Designing a minibinder against TusD

The target is the sulfurtransferase complex subunit TusD, from unclassified Gammaproteobacteria.

Target sequence: MKISVVVQGSPYSQCCASALAYTEAALESGHEISRVFFHQDGVLVANHFSSPPQDEPDIGKMWSELAEKHELELVVCITSASRRGILDEAESNRNDSKSYNLAANFIVGGLGLLMDAVLESDRAITFGG

Starting binder sequence: SMEPAREAAEAKKKMKTYQDGVRILKAFKRGMEAMEGQKPSEEEVDFAVSVILSIADKMNALQ

Predicted complex (target, then binder):
Amino acid sequence: MKISVVVQGSPYSQCCASALAYTEAALESGHEISRVFFHQDGVLVANHFSSPPQDEPDIGKMWSELAEKHELELVVCITSASRRGILDEAESNRNDSKSYNLAANFIVGGLGLLMDAVLESDRAITFGG
Amino acid sequence: SMEPAREAAEAKKKMKTYQDGVRILKAFKRGMEAMEGQKPSEEEVDFAVSVILSIADKMNALQ
Repeated sequence: MKISVVVQGSPYSQCCASALAYTEAALESGHEISRVFFHQDGVLVANHFSSPPQDEPDIGKMWSELAEKHELELVVCITSASRRGILDEAESNRNDSKSYNLAANFIVGGLGLLMDAVLESDRAITFGG
Repeated sequence: SMEPAREAAEAKKKMKTYQDGVRILKAFKRGMEAMEGQKPSEEEVDFAVSVILSIADKMNALQ
């Protein structure tokens, strides 16, 4: 089965952790993941400057590592990301920022990437909202 | 027995509804890409996402 995953809740919420656990379990069960699309507060997971307390899991790092291991596409919504100060190099330049903070293995993308994922998937699963 | 013929007719109807969903999403994609090029509000993007997921749910129910 090919699955698209949509994450709307922040990295500080249970829904983001649940989405990570679901995605990992789906991959271990032999399913394919089309894309993981982060929307609304979910884009905060891709803030490279986030530094959780030592006794808390680093959910953003866990997503990035899962993506590297399985070659997942982790897409943050361009509008949600920009509003929340999550920028890649291109968006940083458009906003006249001196730096950018998009974490490794995430990309900034639009609704076209979500729609492509939905069109090629057997199922779309949403966490949060 | 009418059971196999009824099952075949239902499957054909589901496939057409699924194909209509695909066609609608493809047309919607062109509009959404145009909207995103004009710096939409977050509310407009949130609405668009909800529509995409609603159509996806309809398509998933056909499988």

All structures and outcomes here are computed rather than measured, with each mutation's effect inferred from a prediction of the interface.

Would the K29E variant be expected to outcompete the starting design, our first parent, for the target?

Result: No, plausibly it would lose. Lys29, in the binder's second helix, lies against the target's Met115 and forms a salt bridge with its Asp116. Glutamate still reaches Met115 but puts a negative charge beside Asp116, probably turning attraction into repulsion.

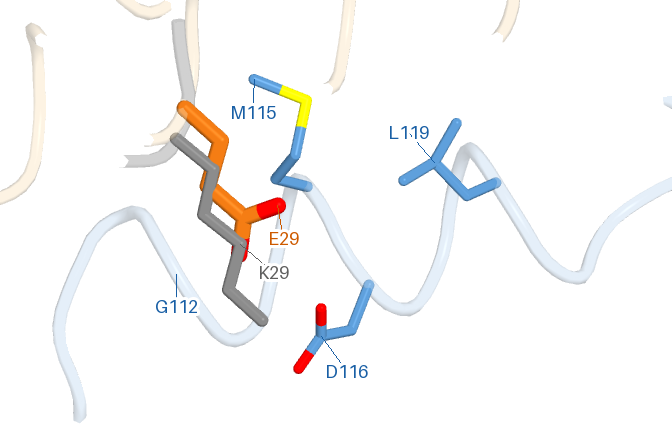
K29E near the target's Met115 and Asp116, with the old side chain gray, the new one orange and target residues blue. Here and below, any dashes link polar atoms that lie close in one sampled model; the text follows the consensus of the predictions, so the two can differ.

What is the expected binding outcome of M32K relative to the parent?

Result: Likely impaired. Met32, further along the binder's second helix, rests on the target's Leu111 and Met115, whereas lysine keeps only Met115. The two side chains are similarly long and flexible, so the cost may come from bringing a charge to a hydrophobic patch.

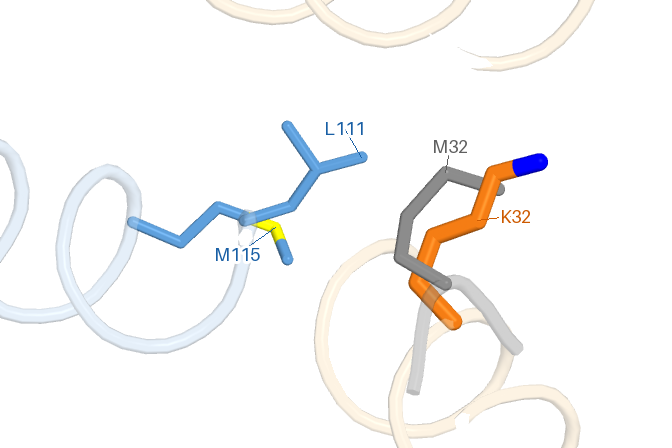
M32K with the target's Leu111 and Met115.

Does K29S compromise predicted recognition of the target?

Result: Yes, it does. Serine at this second-helix position still touches the target's Met115, but the salt bridge to Asp116 is gone, and the binder's Asn60 also leaves the target's Arg123. Since a neutral replacement fares poorly too, the lysine's attraction to Asp116 seems valuable in itself.

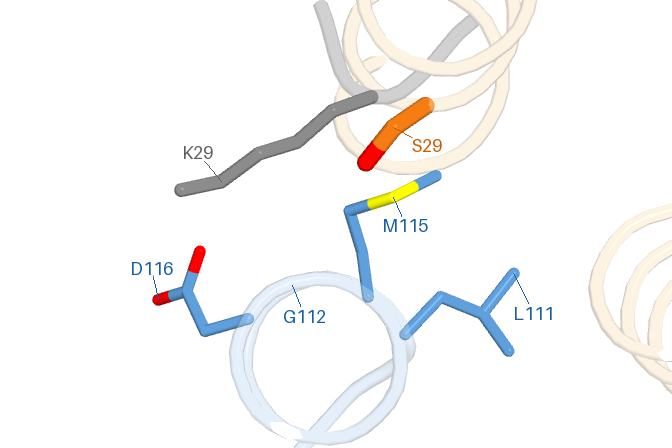
K29S with the target's Met115 and Asp116.

Is N60I a predicted stronger binder, a weaker binder, or no change?

Result: Weaker binder. Asn60, late in the binder's third helix, lies against the target's Arg123. Isoleucine keeps that contact and adds the target's Asp122, while the binder's Asp46 loses its packing against the target's His39. A hydrophobic side chain may be a poor match for these charged neighbors, even though it touches more of them.

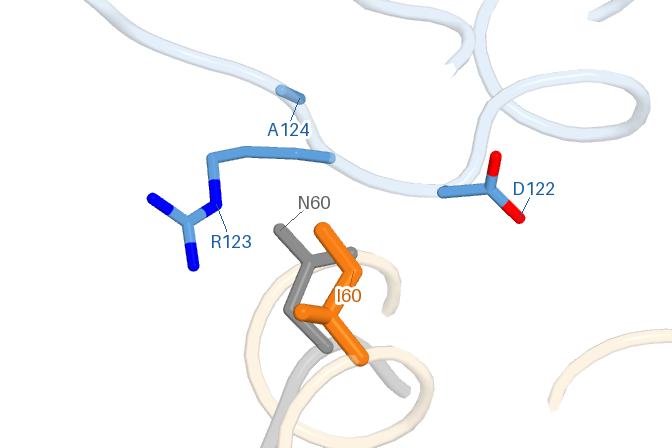
N60I with the target's Asp122, Arg123 and Ala124.

Does the L25I variant retain less predicted affinity than the parent?

Result: No, it retains about the same. At position 25 in the binder's second helix, leucine and isoleucine both cover the target's Met115 and Leu119, so either hydrophobic shape appears to serve. The binder's Met32 loses the target's Leu111, and its Glu36 loses Gly110 and a hydrogen bond to the Leu111 backbone, at no evident cost. The parent keeps Leu25.

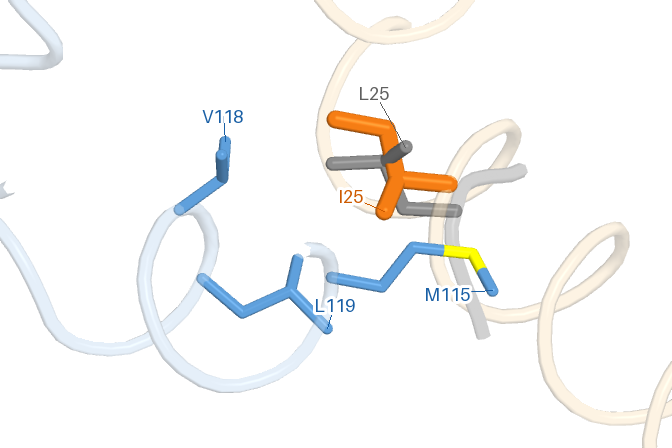
L25I with the target's Met115, Val118 and Leu119.

Is modelled binding impaired by Q63L?

Result: Yes, impaired. Gln63, the binder's last residue, only grazes the target's Asp122, and leucine only grazes Asp122 and Arg123. Elsewhere, the binder's Asp46 and Ala56 lose their packing on the target's Gln40 and Val118, respectively. A polar end may suit this charged edge better, though such faint contacts explain little.

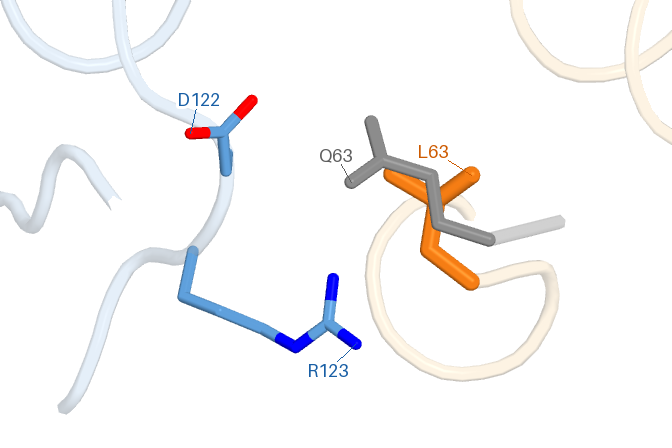
Q63L with the target's Asp122 and Arg123.

Would the I52D variant be expected to outcompete the parent?

Result: No, plausibly it would lose by a wide margin. Ile52, midway along the binder's third helix, sits against the target's Leu114 and Met115. With aspartate, the complex cannot be placed with confidence, so its contacts are unknown. The likely reason is the high cost of stripping water from a charged group to bury it among hydrophobic side chains.

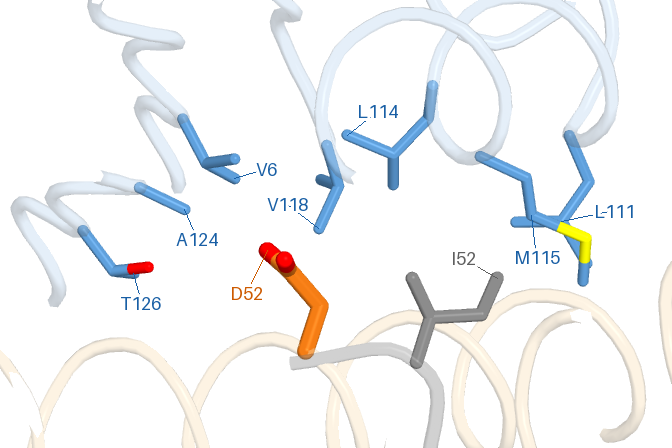
I52D with target residues including Leu114, Met115 and Val118.

How is D46H expected to bind relative to the parent?

Result: Likely comparably. Asp46, in the binder's third helix, lies against the target's His39 and Gln40 and hydrogen bonds to His39. Histidine touches both and hydrogen bonds to Gln40 instead. This polar spot seems to accept either partner without needing a negative charge. Asp46 stays.

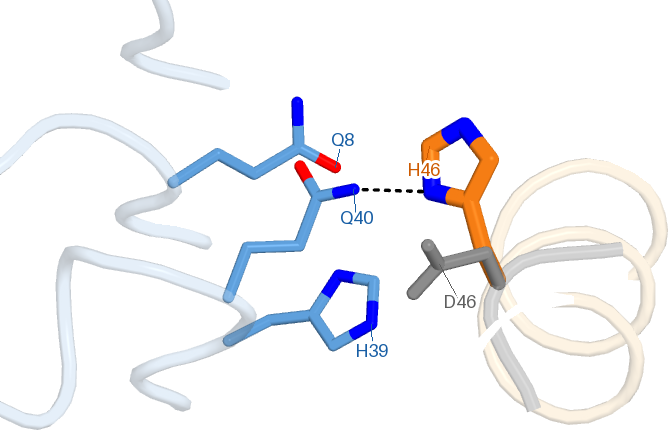
D46H with the target's Gln8, His39 and Gln40.

Does P40F compromise predicted recognition of the target?

Result: No, recognition improves. The binder's position 40 is in the loop before its third helix, and both proline and phenylalanine merely brush the target's Thr79. The binder's Met32 gives up the target's Leu111, and its Glu36 gives up Gly110 and the Leu111 backbone hydrogen bond. These contacts do not explain the gain, which might come from how the loop settles. The P40F variant becomes the parent.

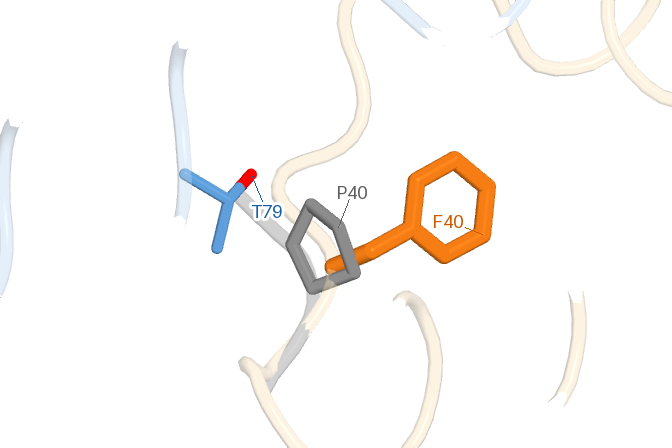
P40F with the target's Thr79.

Where does M32P fall in the predictions: stronger binder, weaker binder, or no change?

Result: A much weaker binder. In this parent, the binder's Met32 touches the target's Met115, while proline meets Asp116 instead. The binder's Leu25, in the same helix, loses the target's Met115, Val118 and Leu119. Proline lacks the backbone hydrogen that a helix needs, so it probably distorts the second helix. A new hydrogen bond from the binder's Glu42 to the target's Ser80 does not compensate.

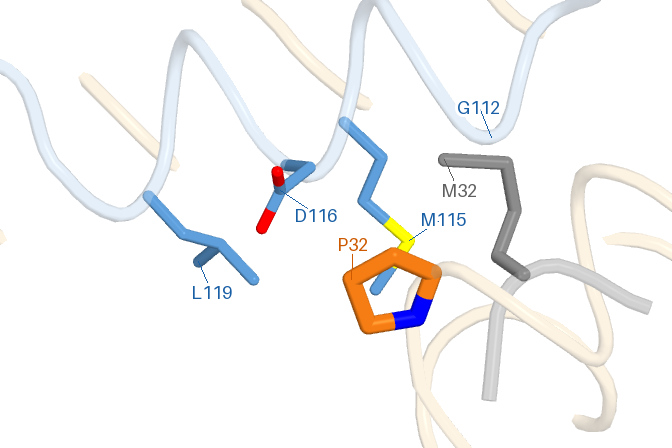
M32P with the target's Met115 and Asp116, the old binder laid onto the new pose.

Does the N60D variant retain less predicted affinity than the parent?

Result: No, it retains about the same. The binder's Asn60, in the third helix, now hydrogen bonds to the backbone of the target's Ala124 as well as touching Arg123, and aspartate does both. The binder's Asp46 loses the target's His39 without apparent penalty. Together with N60I, this suggests that position 60 prefers a small polar side chain. Asn60 stays.

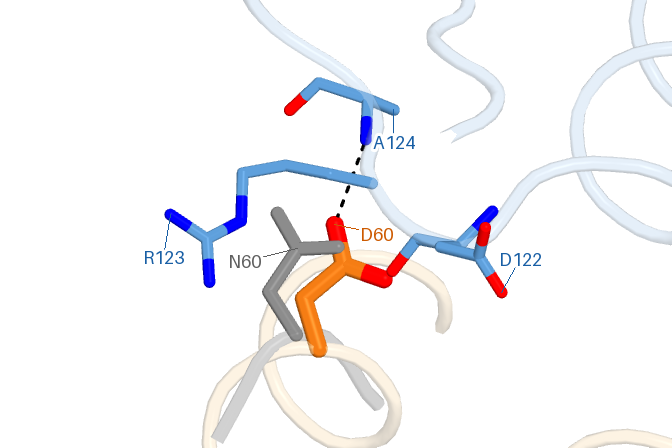
N60D with the target's Asp122, Arg123 and Ala124.

Is modelled binding impaired by E3P?

Result: No, it is preserved. Neither glutamate nor proline at the start of the binder's first helix makes a lasting contact with the target. Proline is generally tolerated in a helix's first turn, which may explain the contrast with M32P. The parent is unchanged.

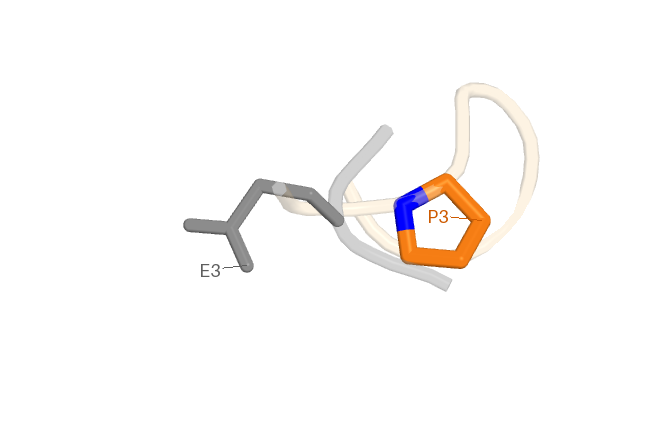
E3P, with no target residue close enough to be drawn.

Would the F40I variant be expected to outcompete the parent?

Result: No, plausibly it would lose. Like phenylalanine, isoleucine in this binder loop only skims the target's Thr79, and the binder's Gln63 even gains a hydrogen bond to the backbone of the target's Asp122. The contacts again leave the result unexplained. With phenylalanine ahead of both proline and isoleucine, its size or aromatic ring may matter more than hydrophobicity alone.

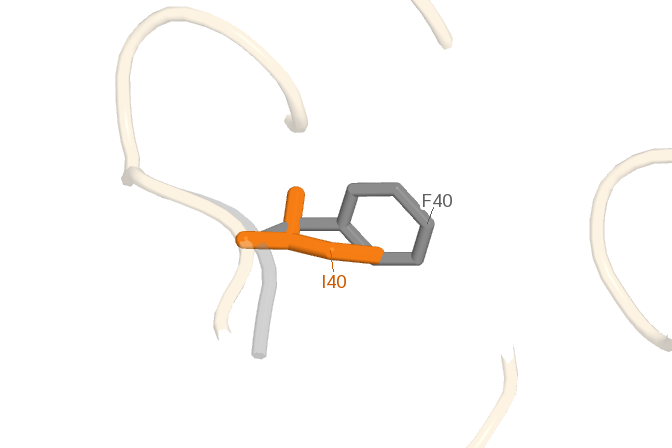
F40I, with no target residue near enough to appear.

What binding outcome is expected for K12L relative to the parent?

Result: Likely greatly improved. Position 12, in the binder's first helix, has no sustained target contact as either lysine or leucine. The changes appear elsewhere: the binder's Met2 and Ala48 gain contact with the target's Leu111, and its Gln63 hydrogen bonds to the backbone of the target's Asp122. Leucine may help the binder's helices settle together and so present a better surface. This variant, carrying P40F+K12L, becomes the parent.

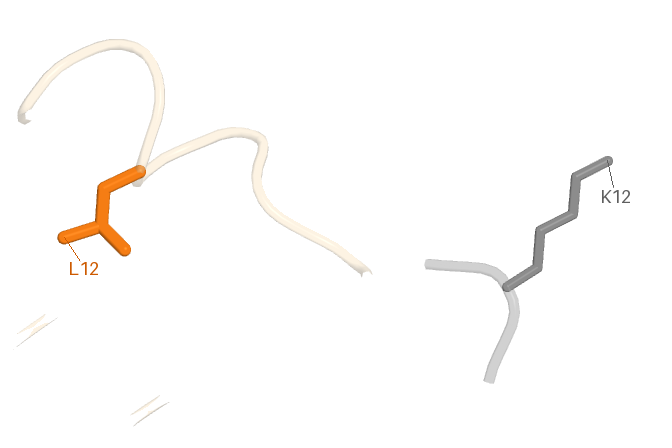
K12L with the old binder laid onto the new pose and no target residue close enough to be drawn.

Does F28I compromise predicted recognition of the target?

Result: Yes, it does. Phe28, in the binder's second helix, lies on the target's Met115, as does isoleucine. The target's Leu111 changes binder partners, losing Ala48 and gaining Met32 and Val45. Aromatic rings pair well with methionine, and the smaller isoleucine may fill the space less well.

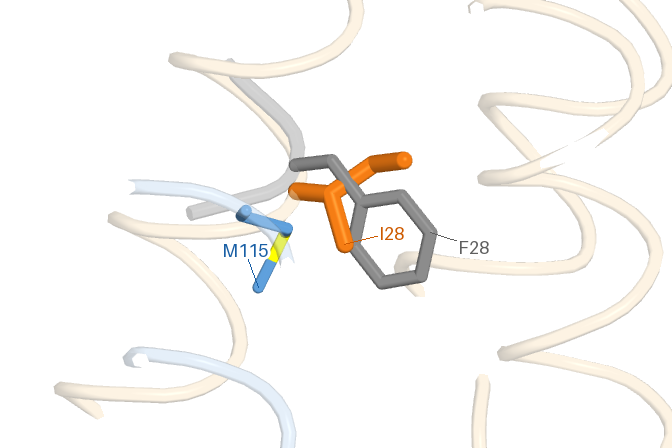
F28I with the target's Met115.

Is L53V predicted to bind more strongly, more weakly, or with no change?

Result: Essentially no change. Leu53, in the binder's third helix, touches the target's Val6, while the shorter valine touches Thr126 instead. Both partners lie on the target's strands, which seem to offer more than one place for a hydrophobic side chain to rest. Leu53 stays.

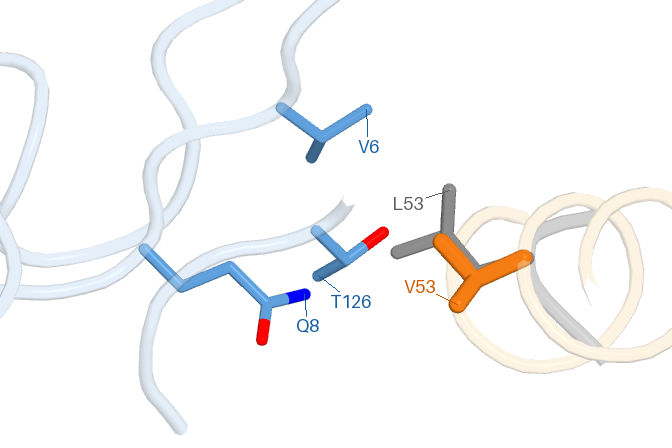
L53V with the target's Val6, Gln8 and Thr126.

Does the L25K variant retain less predicted affinity than the parent?

Result: Yes, far less. In this parent, Leu25 in the binder's second helix spans the target's Met115, Val118 and Leu119, but lysine keeps only Leu119. The binder's Val22 and Lys26 also leave Leu119, and its Met2 leaves the target's Leu111. Since isoleucine was tolerated here, the likely problem is a charge that disrupts the hydrophobic cluster.

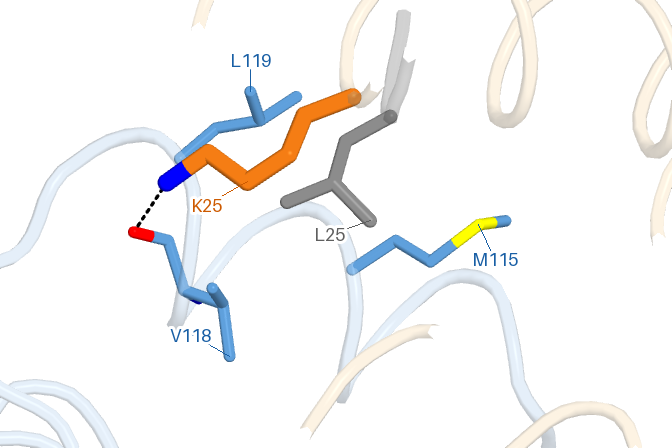
L25K with the target's Met115, Val118 and Leu119.

Is modelled binding impaired by V22I?

Result: No, it is preserved. Val22, early in the binder's second helix, rests on the target's Leu119, and isoleucine does the same. The extra carbon finds no new partner, suggesting that valine is already large enough, and the parent keeps it.

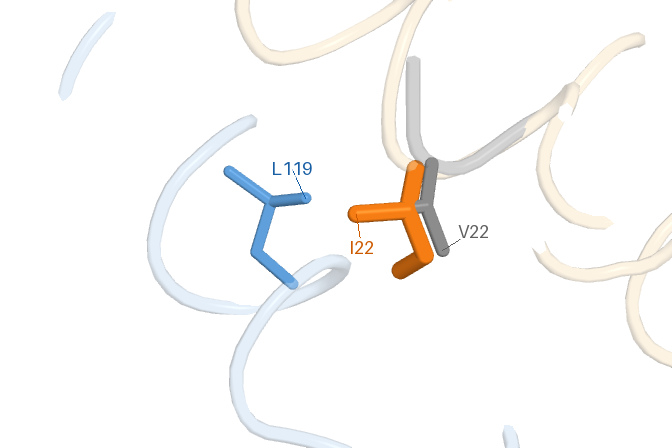
V22I with the target's Leu119.

Would the T17S variant be expected to outcompete the parent?

Result: Plausibly not; they look evenly matched. Thr17 lies in the loop between the binder's first two helices, and neither it nor serine stays in contact with the target. Exchanging one small hydroxyl side chain for another there probably changes little, and Thr17 stays.

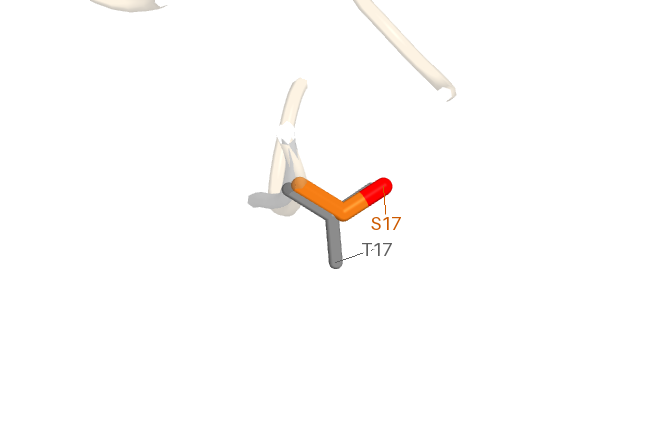
T17S, with no target residue within drawing range.

The best design overall carries P40F+K12L. It is predicted to bind far better than the starting design, and its interface is modelled with confidence.

Final binder sequence: SMEPAREAAEALKKMKTYQDGVRILKAFKRGMEAMEGQKFSEEEVDFAVSVILSIADKMNALQ

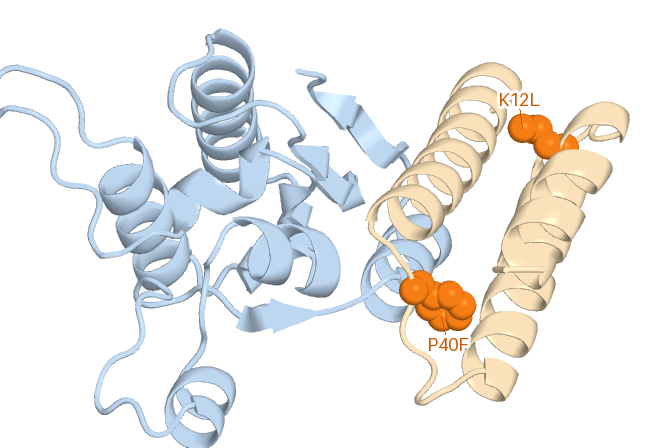
The whole final complex, with the target pale blue, the binder pale orange and the side chains that differ from the start as orange spheres.

The predictions favor a binder that covers the target's Leu111, Leu114, Met115, Val118 and Leu119 with hydrophobic side chains. On the binder, that means leucine or isoleucine at 25, isoleucine at 52 and phenylalanine at 28, supported by Met2, Val22, Ala48 and Val49. Binder position 22 accepts valine or isoleucine, and 53 accepts leucine or valine.

Around that patch, they favor polar partners: the binder's Lys29 against the target's Asp116, aspartate or histidine at 46 by His39 and Gln40, asparagine or aspartate at 60 by Arg123 and Ala124, and glutamine at 63 by Asp122. The binder's Glu42 also forms salt bridges with the target's Arg83 and Arg84, though no trial tests it. Its Leu12 and Phe40 are favored despite little or no target contact, probably because they shape the binder itself.

The predictions disfavor charges at binder positions 25, 32 and 52, loss of the lysine at 29, proline within the second helix, isoleucine in place of Phe28 or Phe40, and hydrophobic replacements at 60 and 63.